# How an antibody meets the glutamine loop of a winged-helix regulator

A glutamine in a loop of the target gives this site its character: it is polar, yet the antibody's oily side chains crowd around it while its acidic ones hydrogen-bond to it. The target is a bacterial winged helix-turn-helix transcriptional regulator, a class of protein that binds DNA. The binder is an antibody Fv, with heavy chain HC and light chain LC.

Target: MVQTTINKRFDAHLGVHGISFSEFIIMFHLSIAPQQKLRRIDLAGRVGLTASGITRLLAPMEKIGLIEKETNQRDARVSLVRLSNTGTKILGEASLTLEHAATSILQNADNESLEALHRLLNNLGATIE

Starting antibody: VH: QVQLQESGAEVMKPGASVKISCKATGYNFRWYWIEWMKQRPGGGLEYIGEILGLYGRTYYNEKFKGKATFTADTSSNTAYMQLSSLTSEDSAVYYCARLDNPLLYWGQGTTLTVSS VL: DIELTQSPATLSVTPGDSVSLSCRASQSVGKRLHWYQQKSHEPPRLLIKYASELVSGIPSRFSGSGSGTDFTLSINSVETEDFGMYFCGQDAGLPLTFGGGTKLEIK

Computed backbone of the complex, before any changes:
């Protein structure tokens, strides 16, 4: 109940950036990984999706340039996904938007608001629909 | 304007430790990885590892585990690398760079001289 | 680790000459091979990203080609400002690795 309501509110706020909350969560998990990249299967595990579920979300994100993927030539089933420069910029802008939305629930915005947002997002990252 | 400003040159004795800083300006420090590289005189670049200001996440090249330790201070937008148990093999120029897929912005370099 | 082998180690040329520098990877890096220039007492400068994409602000006499394991940086009509070191670097795998460099020097 509370999780679904939060997702709807965040989707509404993120519309100005042209992304959904699910897309934001994917970019967030990429941003905290070394080199801002993960194997597709590892990303799916972090966000609680199946391999087919993650593939369906990643396809439109790649088309608009938020992420980049490459196939491992030694094993074509291994695919790396990484955050693009555009994705990093939009993630930063969207994070400020969500910080405001989240802190209106928790407390006033300040220098600690990004850390509070990141903790909230870690709690929410396993519930992508 | 993205800039990375490293701390000044250091002259150290063997066995000591040194802490090199990389102050970032012109962007949101928390969302970008800072890479650390070593370059010996006349030599190529070696990747030491990387740190993300957000939560202080780190990755170390296995070759440098135990030698280098990364920290970050998000209130001052500064990344730090500490090198321990210095030897003459640690004499080099050390660069920080911001990951911009690939590495586009580089600090000016910090020269470390370890003399016995 | 992915090893990058650059050749030749040194190129001695006259301004106006055209040159090619080689970088060979020990395993495929796809297009994730980047070229850097480093002048004396300066940090590296990114020239070419993703094997062939010219970075904004870099002169068009620089070009790159290749994919997988074999890569080439070409300089058409070398200018005096081009002398220095050239490194390839890969970010396909961790740890990041760099070639040993090619020194471009005046003959």
């Amino acid at each position: 109940m509370v999780q679904t309501t939060i997702n709807k509110r965040f989707d509404a706020h993120l519309g100005v950036h042209g992304i959904s909350f699910s897309e934001f969560i994917i970019m967030f998990h990429l941003s905290i990984a070394p080199q801002q990249k993960l194997r597709r299967i590892d990303l799916a595990g972090r966000v609680g999706l199946t391999a087919s579920g993650i593939t369906r979300l990643l396809a439109p994100m790649e088309k608009i340039g938020l992420i980049e993927k490459e196939t491992n030539q030694r094993d074509a089933r291994v695919s790396l996904v990484r955050l693009s420069n555009t994705g990093t910029k939009i993630l930063g802008e969207a994070s400020l938007t969500l910080e405001h939305a989240a802190t209106s629930i928790l407390q006033n915005a300040d220098n600690e608001s990004l850390e509070a947002l990141h903790r909230l997002l870690n709690n929410l990252g396993a519930t992508i629909e | 304007q993205v800039q990375l400003q490293e701390s000044g040159a250091e002259v150290m004795k063997p066995g000591a430790s040194v802490k090199i800083s990389c102050k970032a300006t012109g962007y949101n420090f928390r969302w970008y990885w800072i890479e650390w590289m070593k370059q010996r005189p006349g030599g190529g670049l070696e990747y030491i590892g990387e740190i993300l200001g957000l939560y202080g996440r780190t990755y170390y090249n296995e070759k440098f585990k135990g030698k280098a330790t990364f920290t970050a201070d998000t209130s001052s937008n500064t990344a730090y690398m500490q090198l321990s148990s210095l030897t003459s093999e640690d004499s080099a120029v050390y660069y920080c760079a911001r990951l911009d897929n690939p590495l586009l912005y580089w600090g000016q370099g910090t020269t470390l001289t370890v003399s016995s | 680790d992915i090893e990058l082998t650059q050749s030749p180690a040194t190129l001695s040329v006259t301004p106006g000459d055209s040159v090619s520098l080689s970088c060979r990877a020990s395993q495929s890096v796809g297009k994730r091979l980047h070229w850097y220039q480093q002048k004396s007492h300066e940090p590296p400068r990114l020239l070419i990203k993703y094997a062939s994409e010219l970075v904004s602000g870099i002169p068009s006499r620089f070009s790159g080609s290749g994919s997988g394991t074999d890569f080439t940086l070409s300089i058409n009509s070398v200018e005096t400002e081009d002398f220095g070191m050239y490194f390839c670097g890969q970010d396909a795998g961790l740890p990041l690795t760099f070639g040993g460099g090619t020194k471009l020097e005046i003959k």

Everything here, structures and rankings alike, is computed; no experiment stands behind any of it. Numbering runs sequentially along each chain, so it won't match the usual antibody schemes.

## The Q35 loop and its surroundings

The glutamine is target Q35. In the starting model, HC E35 and HC E50 hydrogen-bond to it, while HC L99, LC L94 and LC L96 pack against it. HC W33 covers the neighboring stretch from I32 to Q36. To one side, HC W31, Y32, L52 and L54 lie on target helices, touching F28, I32, L91 and T88. To the other, LC R32 meets target strands that carry both acids (E68, E70) and a base (R82).

## CDR-H2 and the strand acids

Round 1 makes the mutations HC L52P + HC Y55V + LC R32F, and it comes out far behind the starting design in the prediction. HC L52 packs on I32, HC Y55 lightly touches F28, and LC R32 forms a salt bridge with E70. The model finds no placement it trusts for the variant, so its new contacts can't be read. Phenylalanine can't replace arginine's charge beside E70, which probably hurts, but the three changes can't be separated. The start remains the current lead.

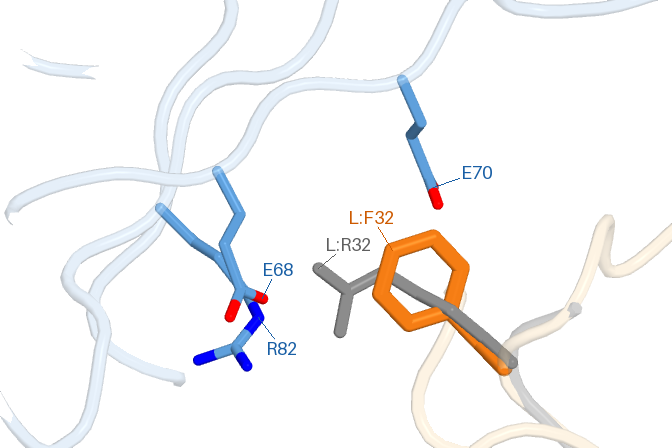
LC R32F laid onto the earlier design's pose, near target E68, E70 and R82, with the old side chain gray, the new one orange and the target's residues blue. Dashes in these pictures mark polar contacts in a single prediction; the text counts only contacts that most of the models share.

Round 2 pairs HC R57N with LC L96P and comes out ahead in the prediction. HC R57 hydrogen-bonds to the backbone of I32 but also sits close to target R46, a like charge. Asparagine keeps the hydrogen bond and removes the repulsion, a likely benefit. LC P96 only grazes Q35, where leucine packed. Elsewhere, HC N101 loses its bonds to Q36 and L83, so not every contact improves. Both mutations carry forward in the new lead.

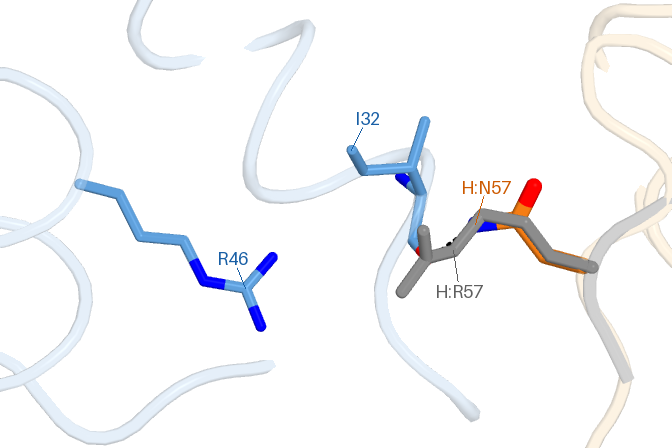
HC R57N beside target I32 and R46.

Round 3 tries HC Y32N + HC N101P + LC G93S, which falls far behind the current lead in the prediction. HC Y32 packs on T88, whereas HC N101 and LC G93 make only light contact, the former around R82 to N85 and the latter at K37. No reliable pose emerges. Asparagine is smaller than tyrosine and has no ring to lay on T88, a plausible part of the loss, though the other two changes may share it. The lead stays.

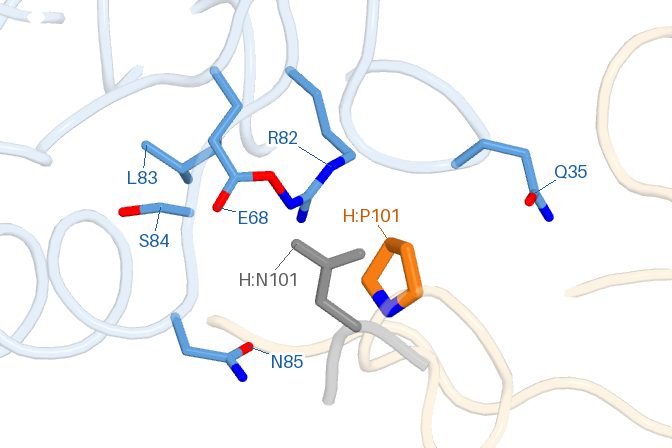
HC N101P near target Q35, E68, R82, L83, S84 and N85.

Round 4 combines HC L52I + HC L99Y + LC R32K, and again the prediction puts it far behind. In the lead, HC L52 packs on I32, HC L99 packs on Q35 and Q36, and LC R32 bridges to both E68 and E70. These are mild swaps on paper: isoleucine is still oily and lysine still positive. Yet the variant has no dependable pose, and nothing in the contacts says which change matters. None is kept.

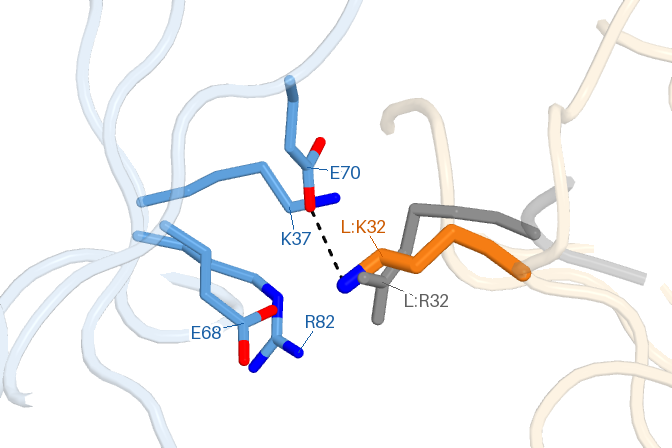
LC R32K near target K37, E68, E70 and R82.

## Tyrosines over the helices

Round 5 makes HC Y55V + LC P96Y, and it lands far behind in the prediction. HC Y55 now packs on F28, and valine, smaller and without a ring, would probably cover that phenylalanine less well. LC P96 merely brushes Q35, so a tyrosine there adds bulk at a lightly used spot. The model is unsure where the variant sits, and the two effects remain tangled. The lead is unchanged.

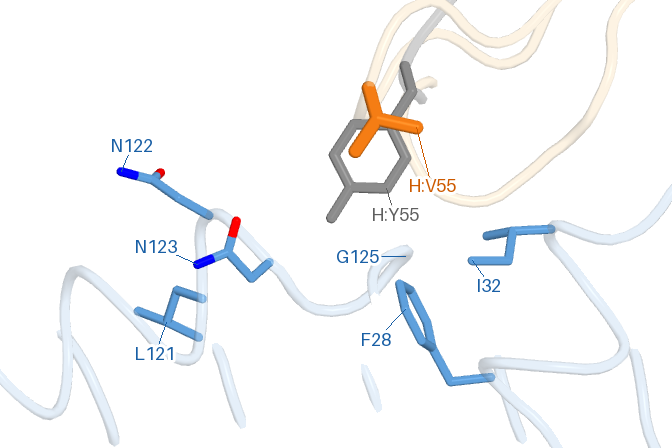
HC Y55V near target F28 and I32.

Round 6 strips two hydroxyls with HC Y32F + HC Y55F, and it comes out behind in the prediction, though not by the wide margin of round 5. Both rings stay put, residue 32 on T88 and residue 55 on F28. HC W31 loses its packing on G92, while HC N101 and HC E50 gain contacts. The missing hydroxyls may cost something, but the contacts don't really explain the drop. Both tyrosines stay.

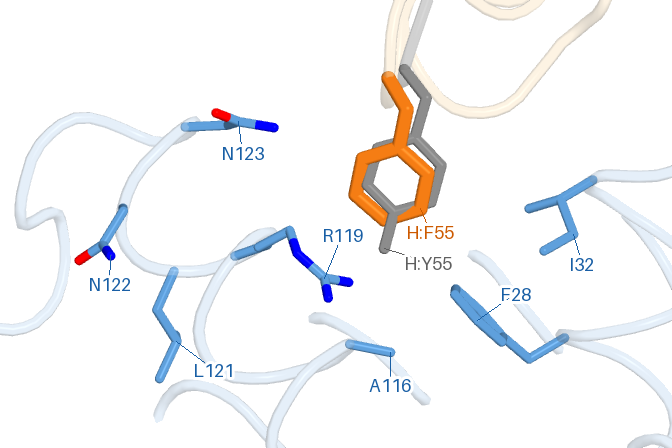
HC Y55F near target F28 and I32.

Round 7 brings HC E50L + HC D100N + LC R32D, and the prediction places it far behind. HC E50 hydrogen-bonds to Q35, both side chain and backbone; leucine can't do that. LC R32 pairs with E68 and E70, where aspartate would set acid against acid. HC D100 uses its own backbone to reach N85, so its side chain has less obvious work to do. With no trustworthy pose, the blame stays shared, and the lead holds.

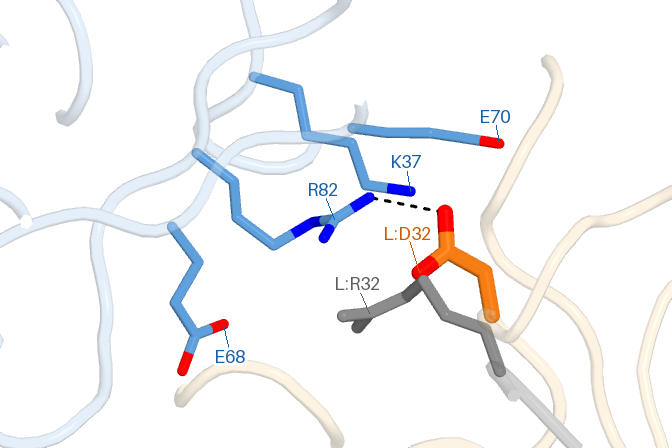
LC R32D near target K37, E68, E70 and R82.

## The strand edge at R74 and R82

Round 8 introduces HC N101Q + LC A92S + LC G93D and comes out ahead in the prediction. HC N101 barely reaches the target in the old lead; glutamine, one carbon longer, hydrogen-bonds to Q36, R82 and the backbone of Q35. LC D93 gains a salt bridge with R74, where glycine had no side chain to offer. LC S92 keeps the backbone hydrogen bond to K37 that alanine made. The new contacts suit the gain, but don't divide the credit. All three mutations join the lead.

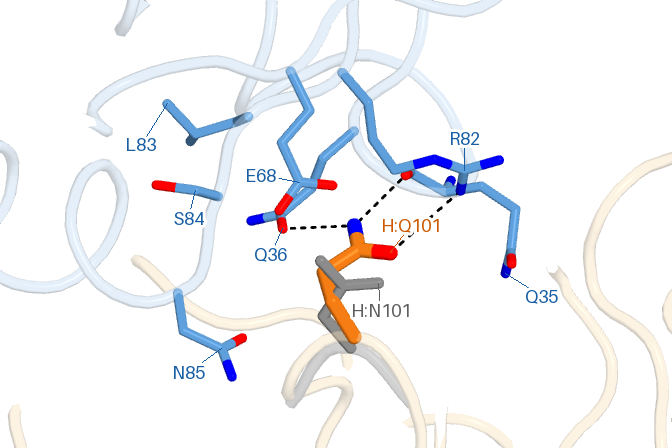
HC N101Q near target Q35, Q36, R82, L83 and N85.

Round 9 tests HC L99P + LC R32D, which ranks far behind in the prediction. Here the new contacts can be read: HC P99 has no steady hold on the target where leucine packed on Q35 and Q36, and LC D32 sits near E70 with the same charge. Lost packing and acid-acid repulsion both fit the result, without showing which weighs more. Neither mutation is adopted.

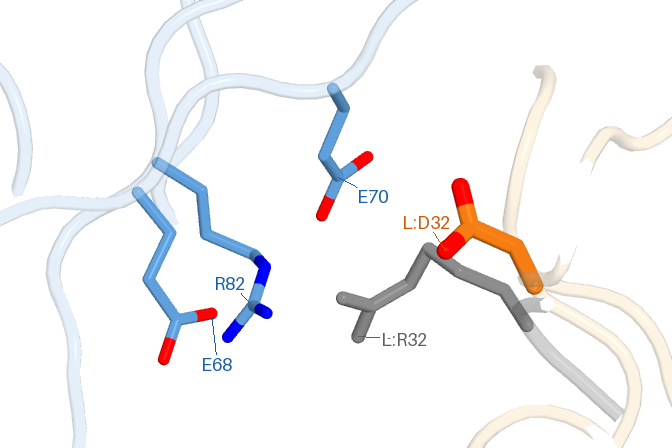
LC R32D near target E68, E70 and R82.

Round 10 swaps in HC L52D + HC Y59V + LC L94M, and it comes out far behind in the prediction. HC L52 leaves I32, and its aspartate replacement forms a salt bridge with R46 instead. HC V59 loses the packing that tyrosine had on P34, while LC M94 still packs on Q35. The whole pose has shifted, so the new salt bridge is no sign of a better fit in the old one. Putting a charge in place of an oily contact is a likely problem. The lead stands.

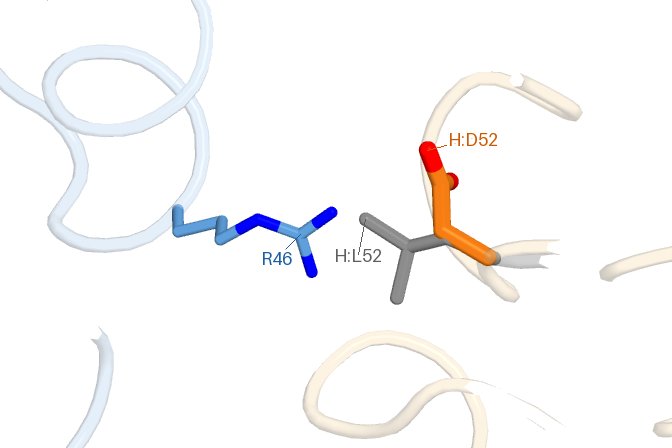
HC L52D near target R46, with the old binder laid onto the new pose.

Round 11 applies HC N28D + HC L104A + LC S28K and comes out ahead in the prediction. The direct contacts give little reason: HC N28 only brushed G92 and its aspartate has no steady contact, HC L104 touches nothing before or after, and LC K28 gives up serine's hydrogen bond to Q73. Elsewhere, HC Y55 adds packing on I32 and HC N57 regains its bond to the I32 backbone. The gain is best left unexplained, but all three mutations enter the lead.

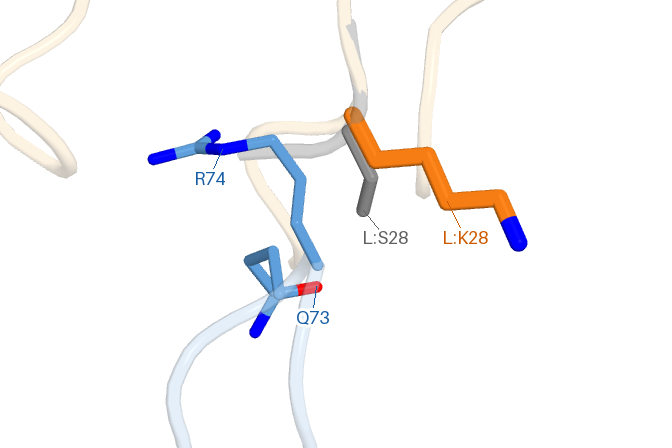
LC S28K near target Q73 and R74.

## Back to Q35, and across to K37

Round 12 changes HC W33Y + HC E50M + HC Q101E, and the result is far behind in the prediction. HC W33 packs from I32 to Q36 and hydrogen-bonds to the backbones of S31 and A33; tyrosine is a smaller aromatic. Methionine can't replace HC E50's hydrogen bonds to Q35. HC Q101 packs on R82 and N85. The pose is unreliable, so these losses are only candidates. The lead keeps all three residues.

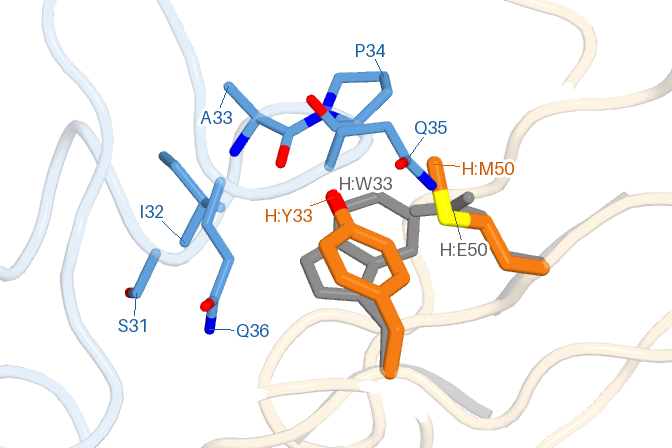
HC W33Y and HC E50M laid onto the earlier design's pose, near target S31 to Q36.

Round 13 makes HC Y32A + HC Y55L + LC S92Q, and it too comes out far behind in the prediction. HC A32 loses T88 altogether, and HC L55 only skims I32, no longer packing on F28. LC Q92, meanwhile, keeps the backbone bond to K37 and adds contacts with E70 and Q73. Those extras don't rescue the round; losing two aromatic rings is the likelier cost. The lead carries on unchanged.

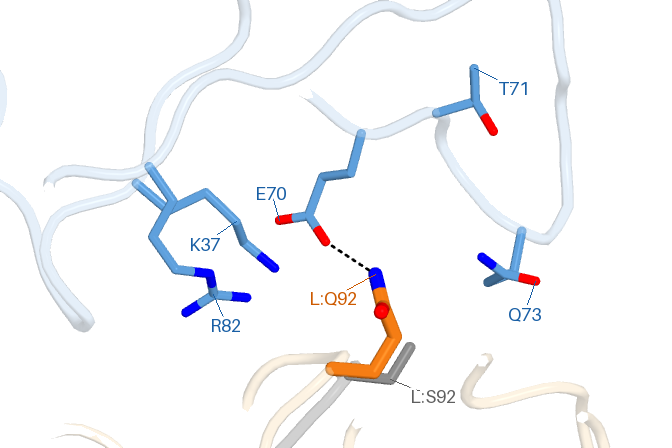
LC S92Q near target K37, E70, T71, Q73 and R82.

Round 14 sets HC E50P + HC D100T + LC S92F against the lead and drops far behind in the prediction. Proline can't supply HC E50's side-chain bonds to Q35, a probable weakness. HC D100 only grazes N85 at this stage, and LC S92 holds K37 through its backbone. No confident placement comes back, so the separate effects stay hidden. Nothing is carried forward.

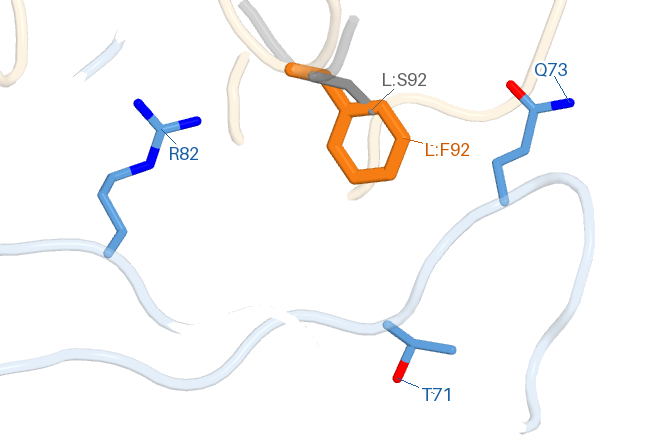
LC S92F near target T71, Q73 and R82.

Round 15 alters only the light chain, with LC R32N + LC D93G, yet it comes out far behind in the prediction. LC N32 still hydrogen-bonds to E70, but the salt bridge is gone, and LC G93 loses the one to R74. Two opposite-charge pairings vanish together, which plausibly accounts for much of the fall. The lead keeps both charged residues.

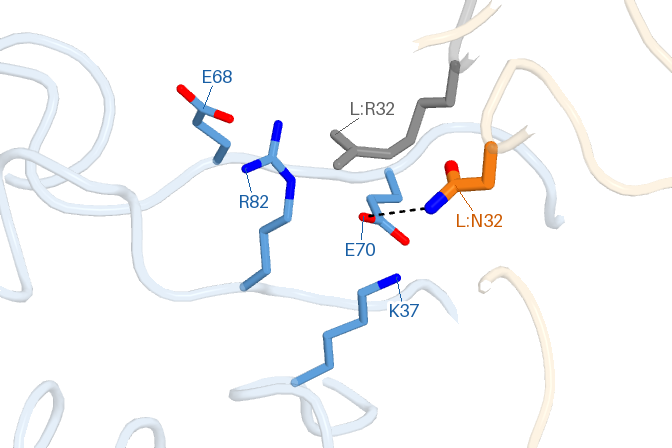
LC R32N near target K37, E68, E70 and R82.

Round 16 tries HC L99M + LC D91G + LC L94T, and it comes out behind in the prediction, less severely than round 15. HC M99 still packs on Q35 and Q36, and LC G91 keeps its backbone bond to R82. LC T94 is the clearest change: smaller and more polar than leucine, it just touches Q35. That may contribute, but the round doesn't isolate it. The mutations are dropped.

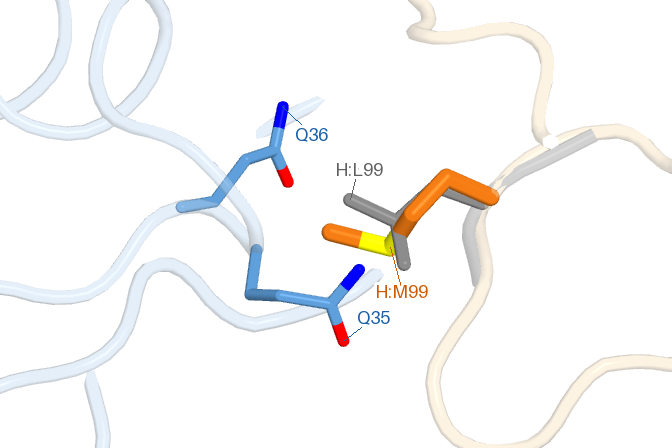
HC L99M near target Q35 and Q36.

The lead from round 11 is therefore the overall best, and it ranks far ahead of the start in the prediction. It carries HC N28D, R57N, N101Q and L104A, with LC S28K, A92S, G93D and L96P.

Final design: VH: QVQLQESGAEVMKPGASVKISCKATGYDFRWYWIEWMKQRPGGGLEYIGEILGLYGNTYYNEKFKGKATFTADTSSNTAYMQLSSLTSEDSAVYYCARLDQPLAYWGQGTTLTVSS VL: DIELTQSPATLSVTPGDSVSLSCRASQKVGKRLHWYQQKSHEPPRLLIKYASELVSGIPSRFSGSGSGTDFTLSINSVETEDFGMYFCGQDSDLPPTFGGGTKLEIK

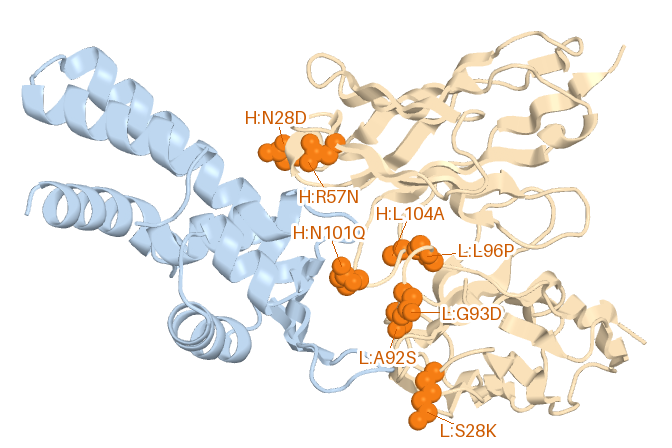
The whole final complex, target pale blue and binder pale orange, with side chains that differ from the start as orange spheres.

## What this target wants from a binder

Around Q35, the predictions favor an acid at HC 50 to hydrogen-bond, with oily side chains at HC 99 and LC 94 and a tryptophan at HC 33 covering the loop. Leucine, methionine and proline at HC 50 all appear in rounds that fall far behind, though never alone.

Over the helices, they favor tyrosine at HC 32 and HC 55, and leucine at HC 52 against I32. Small or non-aromatic replacements for the tyrosines accompany the large losses; phenylalanine at both accompanies a lesser one. At HC 57, asparagine looks preferable to arginine, which sits near R46.

Along the strands, charge matching is the theme: arginine at LC 32 facing E70, and aspartate at LC 93 facing R74. Every replacement tried at LC 32, even lysine, sits in a round far behind. Glutamine at HC 101 belongs to a favored combination, while proline and glutamate there do not.

What to avoid, on these predictions, is an acid facing E70, a charge in place of the leucine on I32, or proline at HC 50, 52 or 99. Because every round mixes mutations, these are leanings to test one at a time, not settled rules.